The target is the Escherichia coli [ribosomal protein bS18]-alanine N-acetyltransferase.

Target sequence: MNTISSLETTDLPAAYHIEQRAHAFPWSEKTFASNQGERYLNFQLTQNGKMAAFAITQVVLDEATLFNIAVDPDYQRQGLGRALLEHLIDELEKRGVATLWLEVRASNAAAIALYESLGFNEATIRRNYYPTTDGREDAIIMALPISM

Starting minibinder: SEEEYEESVAAHIDFLREVGRIPGETPEDLLELARALLERGRRNSFAAAFLQRFLDKIRERLSGDPELSAEFEALVRRYQ

Structure prediction before any mutation:
């Protein structure tokens, strides 16, 4: 059974464990802990009571930015990332948010395809923004207009 | 131009990250946010539609406080 709920401070150790497993270049623990608080709308997804995914989102006025989303590798390819994003978009709509922004590695074709299927469009590119093993790669900035 | 638009979008995202670290949502915080928006619009010439939409949201949130609303409107007039 999949349940989506707020990500609370007590959940951070489990969420950071997923962060380290899911991303080749994870946030530092300090950065992860600092992206909590009043201007954040953070969610977790649990499957059978165990955390499988999380999303970190900041909201400023009517603009939101998805800073981080991860699905534990053991839970991937079950549509959990999409489910979490759909929940986030629904909550942002209820709050009158006009736009959801994100940045994604240009090489991450699967994530880009997912975002496009949810209605995100490419807005611009930050050149050489993300580190790679041998250098850097571009970030694509994408935007989702949220209807109200 | 297209290049100006793309630079403006990137700067807008950086600005959101900056102001997203301001704690609280007090009316005084909203005035500080409005000042930051107006200063950035003056310096970086980002799209008038973004600036106006944000100012409209702040105006709405301050509408319950006549003194702060008056301060907000005075601030906006100063940057016109």
């Amino acid at each position: 059974m999949n349940t989506i709920s707020s990500l609370e401070t007590t959940d951070l150790p489990a969420a950071y464990h997923i962060e380290q497993r899911a991303h080749a270049f994870p946030w530092s623990e300090k950065t992860f802990a600092s992206n909590q608080g009043e201007r954040y709308l953070n969610f977790q997804l649990t499957q059978n009571g165990k955390m499988a995914a999380f999303a970190i989102t900041q909201v400023v006025l009517d603009e939101a930015t998805l800073f981080n989303i991860a699905v534990d590798p053991d839970y991937q390819r079950q549509g959990l990332g999409r489910a979490l994003l759909e929940h986030l978009i629904d909550e942002l709509e209820k709050r009158g948010v006009a736009t959801l922004w994100l940045e994604v590695r240009a090489s991450n074709a699967a994530a880009i395809a997912l975002y496009e299927s949810l209605g995100f469009n490419e807005a611009t590119i930050r050149r050489n923004y993300y580190p790679t093993t041998d250098g850097r790669e571009d970030a694509i900035i994408m935007a989702l207009p949220i209807s109200m | 131009s297209e290049e100006e638009y793309e630079e403006s979008v990137a700067a807008h995202i950086d600005f959101l990250r900056e102001v997203g670290r301001i704690p609280g949502e007090t009316p005084e915080d909203l005035l500080e946010l409005a000042r930051a928006l107006l200063e950035r619009g003056r310096r970086n010439s980002f799209a008038a539609a973004f600036l106006q939409r944000f100012l409209d949201k702040i105006r709405e949130r301050l509408s319950g406080d006549p003194e702060l609303s008056a301060e907000f409107e005075a601030l906006v007039r100063r940057y016109q």

All structures and binding effects here are computed, not measured.

With the starting design as the baseline, E6Q plus V19E lowers predicted affinity. In the binder's first helix, E6 rests against target T124 and V19 grazes target R39 and V60. The mutant has no reliable pose, so the cause is unclear.

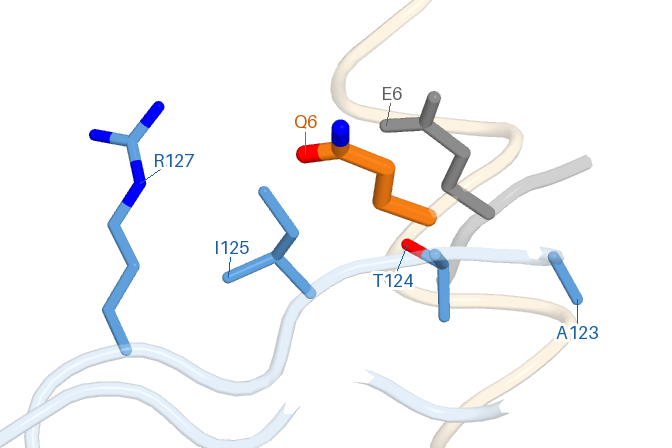
E6Q near target A123, T124 and I125, with the old side chain gray, the new one orange and target residues blue. The close-ups each come from a single predicted structure, whose polar contacts are dashed; the text counts only contacts that most of the models share.

In silico, the H12R/I22F/F54I mutant's affinity declines relative to the starting design. Originally, H12 in helix 1 lies against target W101, the backbone of loop residue I22 hydrogen-bonds to target R39, and F54 in helix 3 covers target L61 and E63. Three contact sites change at once and no dependable pose emerges, so none can be singled out.

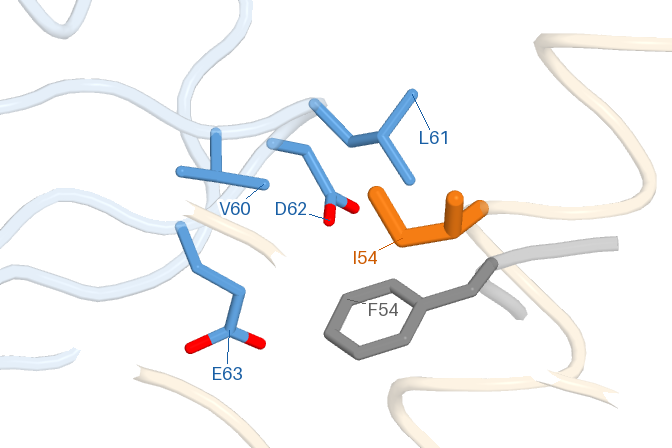
F54I near target V60 to E63, with the mutant laid onto the earlier pose.

With E25D, the binder is predicted to bind about as tightly as before. The shorter loop side chain trades an unfavorable approach to target E38 for a salt bridge with target R39. That sounds helpful, but exposed salt bridges often gain little over contact with water. The starting design stays.

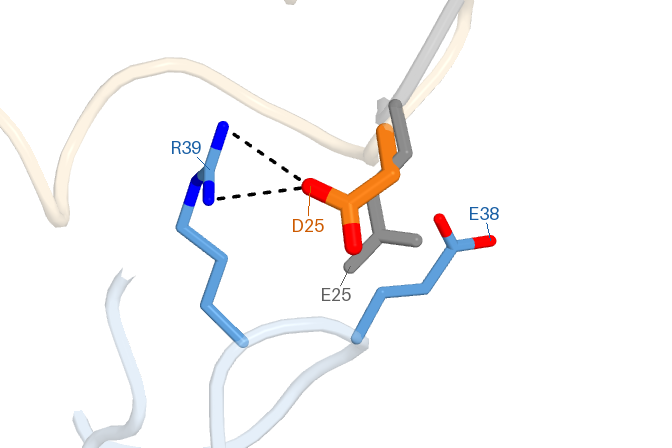
E25D beside target E38 and R39.

R21K with P23G makes for a better predicted binder. Position 21, at the end of helix 1, only brushes target Q58 either way, while G23 in the loop comes lightly against target R39. The backbone of binder E25 also gains a hydrogen bond to target E38, perhaps because replacing rigid proline with glycine lets the loop settle. Both mutations are kept.

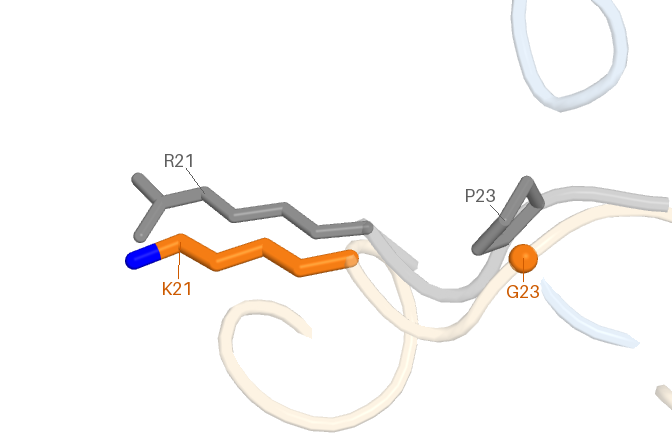
R21K and P23G, with no target residue close enough to draw.

Compared with the best design so far, V9I, I22F, E25D and F54L together raise predicted affinity. In helix 1, the larger I9 adds target A123 to valine's contacts with W101 and T124. L54 stays on target L61 and E63 but leaves D62. F22 and D25 give up their polar bonds to target R39 and E38, while the backbones of binder R17 and V19 gain hydrogen bonds to target Q58 and R39. Binder H12 and I13 lose some packing. Fuller hydrophobic coverage at position 9 may help, but the credit is shared and all four carry forward.

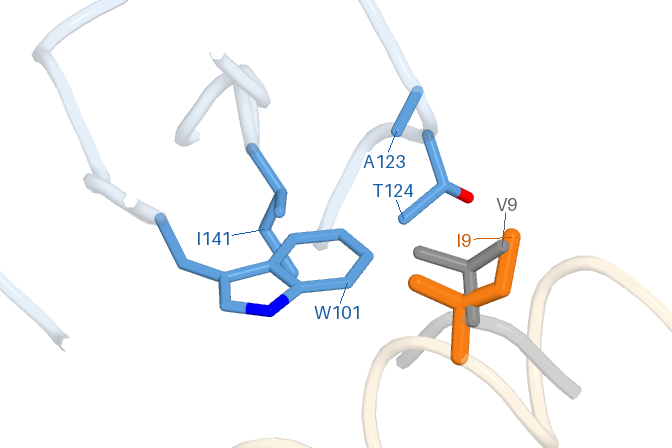
V9I against target W101, A123, T124 and I141.

The L54R mutant's computed affinity falls far below that of the best design so far. Leucine packs against target L61 and E63, whereas arginine yields no credible pose. Despite the acidic neighbor, this helix 3 position seems to need a nonpolar side chain.

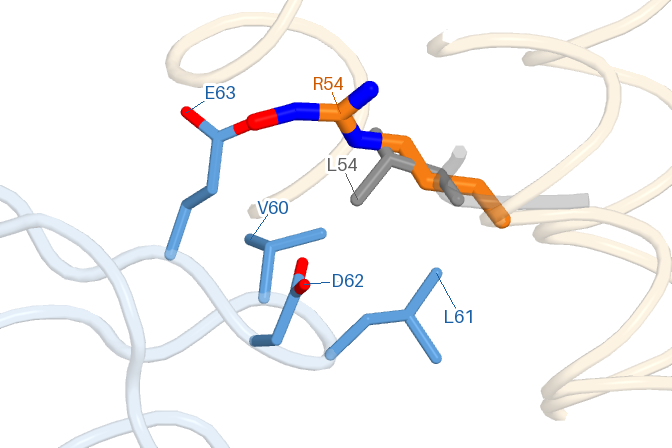
L54R near target V60, L61, D62 and E63.

With I58H, the binder is predicted to bind much less tightly. I58, one turn further along helix 3, also sits on target L61. The mutant cannot be placed with confidence, but a polar ring is plausibly a poor partner for that leucine.

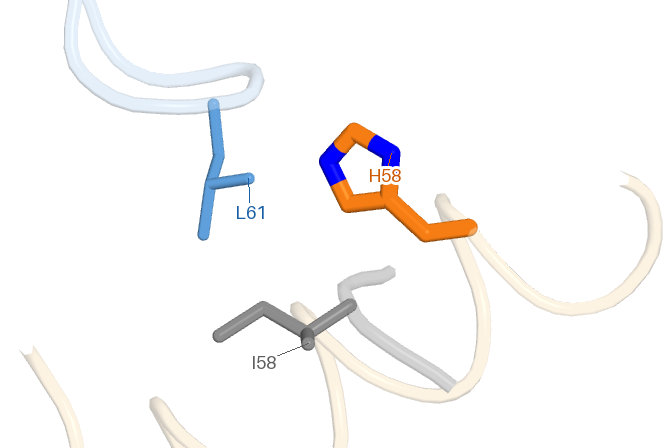
I58H beside target L61, with the mutant laid onto the earlier pose.

I9M with L54M makes for a much worse predicted binder. M9 keeps target W101 but loses A123 and T124, while M54 adds target V60 to its contacts. The backbone hydrogen bonds from binder R17 and V19 disappear, and new contacts from H12, I13 and D25 do not compensate. Flexible methionine may fit less snugly than the branched residues, though either site could be responsible.

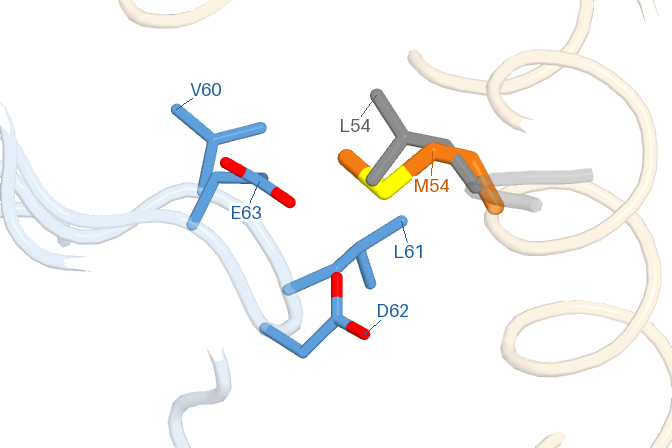
L54M near target V60, L61, D62 and E63.

Against the best design so far, D25N raises predicted affinity and is kept. Aspartate barely reaches target E38, whereas with asparagine the loop backbone hydrogen-bonds to it. Removing a negative charge without changing size probably makes that approach easier.

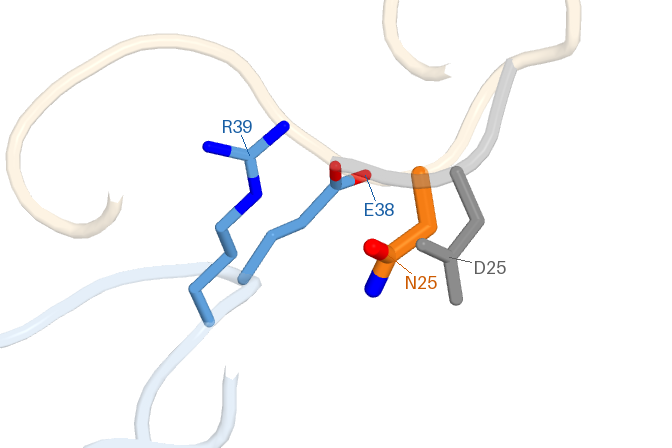
D25N beside target E38 and R39.

In silico, N25Q's affinity declines. One extra methylene replaces the backbone hydrogen bond with glancing contacts to target E38 and R39, and binder R17 loses its backbone bond to target Q58. Length evidently matters as well as charge, and N25 stays.

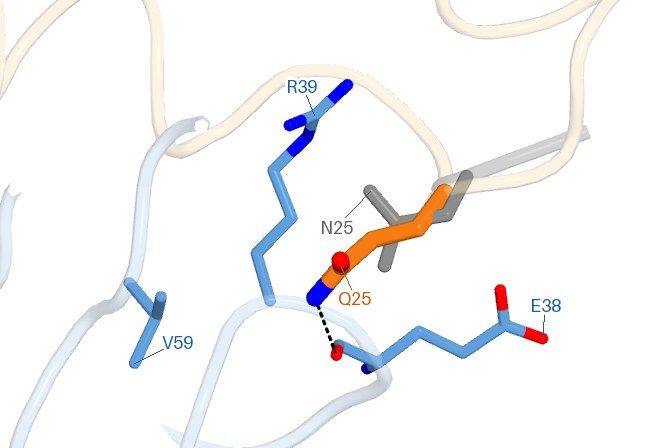
N25Q near target E38, R39 and V59.

With R42A, the binder is predicted to bind more tightly. Neither residue at this loop position makes lasting contact with the target, so the effect is presumably indirect. In helix 3, K57 gains a salt bridge to target D62 and R61 hydrogen-bonds to the backbone of target L61, while L54 loses touch with target E63. A42 carries forward.

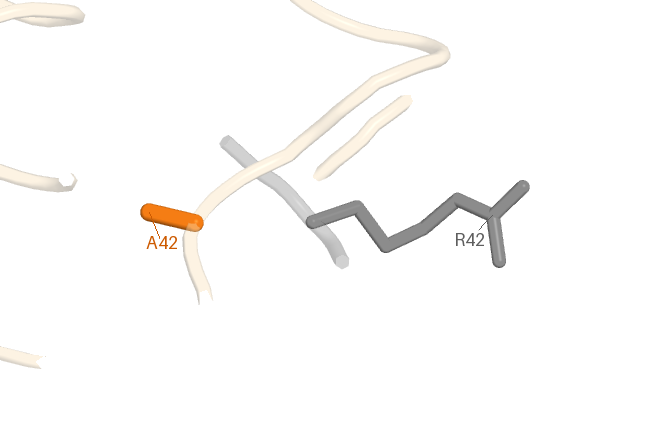
R42A, with the old binder laid onto the new pose and no target residue close enough to draw.

N25K makes for a far worse predicted binder. Asparagine's backbone bond to target E38 gives way to a complex with no trustworthy pose. Lysine might seem a natural partner for E38, but it is long and would also bring positive charge near target R39.

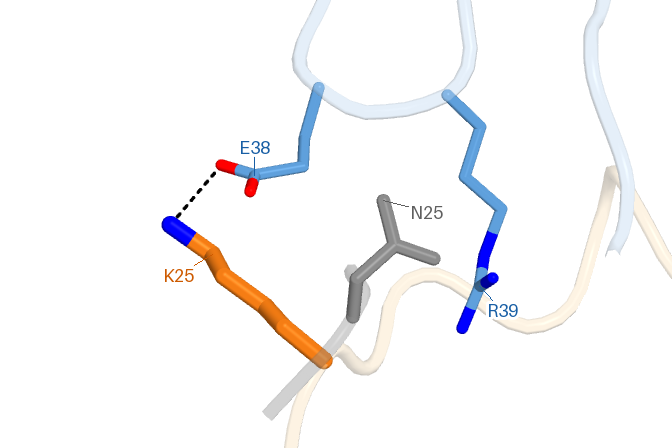
N25K beside target E38 and R39.

Relative to the best design so far, A10V, L30F, L54Y and R61F sharply lower predicted affinity. In helix 1, V10 presses against target R126 in place of alanine's backbone hydrogen bond. F30 in helix 2 packs more fully on target L61, and Y54 adds a hydrogen bond to target E63, but F61 loses arginine's hold on target L61. The backbone bonds from binder R17 and V19 also vanish. The added bulk may keep the binder from seating closely.

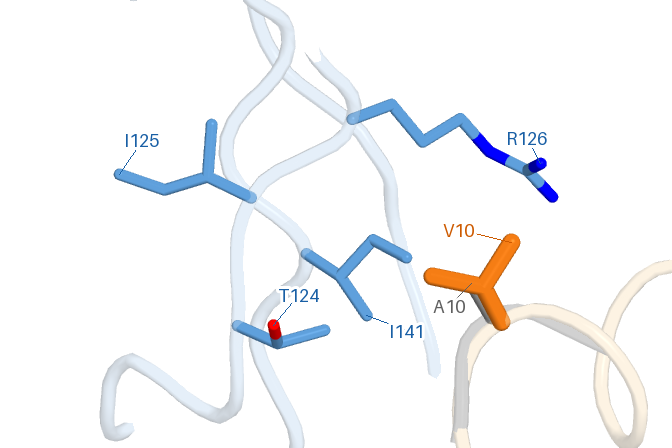
A10V near target T124, I125, R126 and I141.

The V19Q mutant's computed affinity is on par with the best design so far. Both residues hydrogen-bond to target R39 through the backbone, which may explain why the side chain matters little here. V19 stays for now.

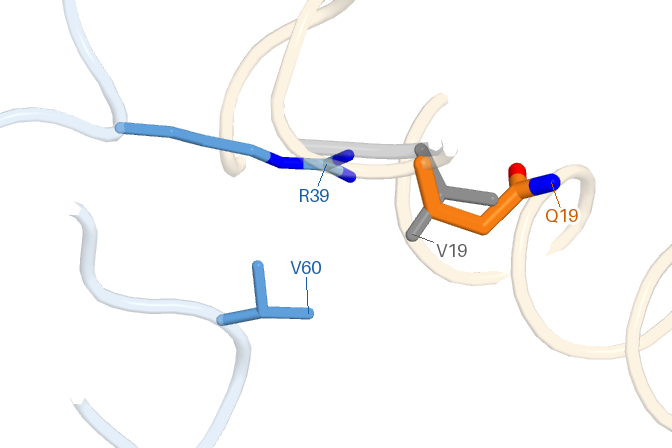
V19Q beside target R39 and V60.

With H12R, D14E, K21M and K57T, the binder is predicted to bind far less tightly. Histidine's hydrogen bond to target E63 and packing on E63 and W101 shrink to a slight touch of W101. T57 lies on target L61 but loses the salt bridge to D62. E14 keeps its salt bridge to target R126, although binder A10 loses its bond to that residue, and M21 remains peripheral. The lost polar anchors are plausible causes, but none is tested alone.

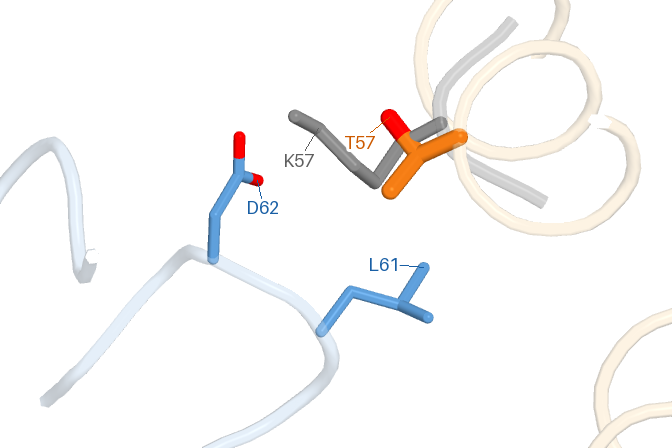
K57T near target L61 and D62.

V19Q, N25D and L37I together make for a better predicted binder, and all are kept. Q19 retains the backbone bond to target R39, D25 loses the one to target E38, and position 37 in helix 2 has no steady target contact before or after. These contacts do not explain the gain. V19Q alone was neutral and asparagine earlier beat aspartate, so L37I or the combination may act through the binder's own fold.

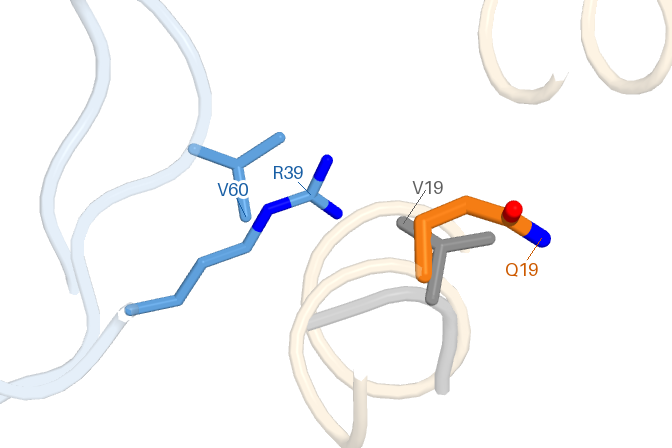
V19Q near target R39 and V60.

With the best design so far as the baseline, A10E, F22M, R53K and I58M greatly lower predicted affinity. E10 packs against target R126 without forming a salt bridge, and the backbone hydrogen bond there is lost. In helix 3, K53 loses arginine's salt bridges to target D62 and E63, while M58 still touches target L61. M22 drifts away from target R39, and binder I13, G20 and R61 each lose a contact. Even a swap that preserves charge can remove interactions, though the blame cannot be divided.

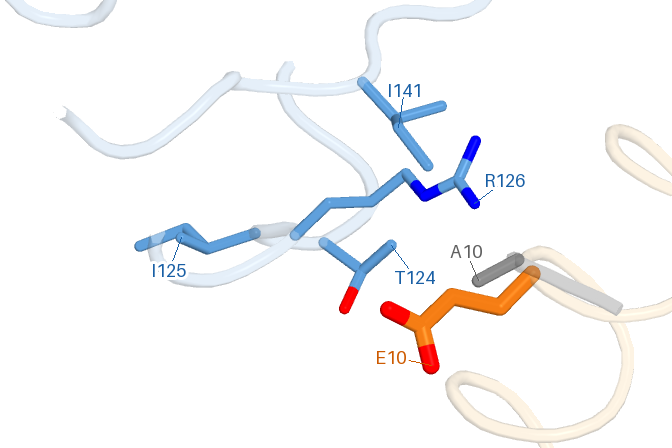
A10E near target T124, I125, R126 and I141.

The best design overall is therefore the V19Q/N25D/L37I mutant, predicted to bind far better than the start. Relative to the starting sequence, it carries V9I, V19Q, R21K, I22F, P23G, E25D, L37I, R42A and F54L.

Final design: SEEEYEESIAAHIDFLREQGKFGGDTPEDLLELARAILERGARNSFAAAFLQRLLDKIRERLSGDPELSAEFEALVRRYQ

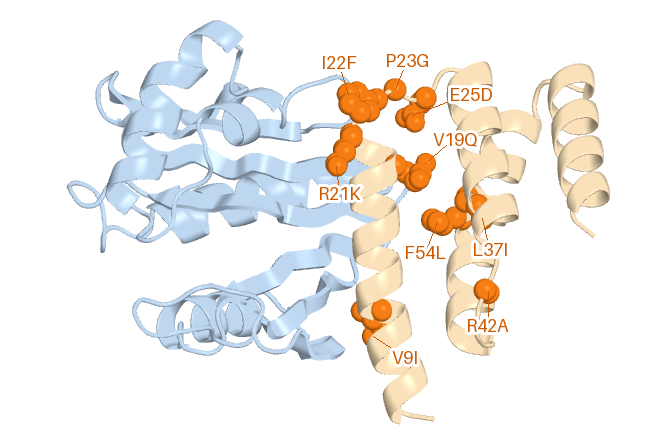
The final complex, with the target pale blue, the binder pale orange and side chains that differ from the start as orange spheres.

The predictions favor a binder that covers two hydrophobic areas with aliphatic side chains. Binder I9 and I13 sit on the target strands around W101, A123, T124 and I141. Binder L33, L54 and I58 gather around target L61, with L16 on neighboring V60. Arginine at 54 and histidine at 58 each fare very poorly, and combinations that put methionine at 9, 54 or 58 do too.

Around these areas, the favored design pairs binder D14 with target R126, R17 with E103, R53 with D62 and E63, and K57 with D62. Binder H12 hydrogen-bonds to target E63, and binder R61 to the backbone of target L61. Their individual contributions are not isolated, but mutants that replace H12, R53, K57 or R61 all do worse.

Finally, the models favor close backbone contact with target R126, Q58 and R39. That suggests keeping a small alanine at binder position 10, since both larger replacements lose its hydrogen bond, and retaining G20 and the glycine-containing loop. At binder position 25, prefer a short asparagine or aspartate, and avoid glutamine and especially lysine.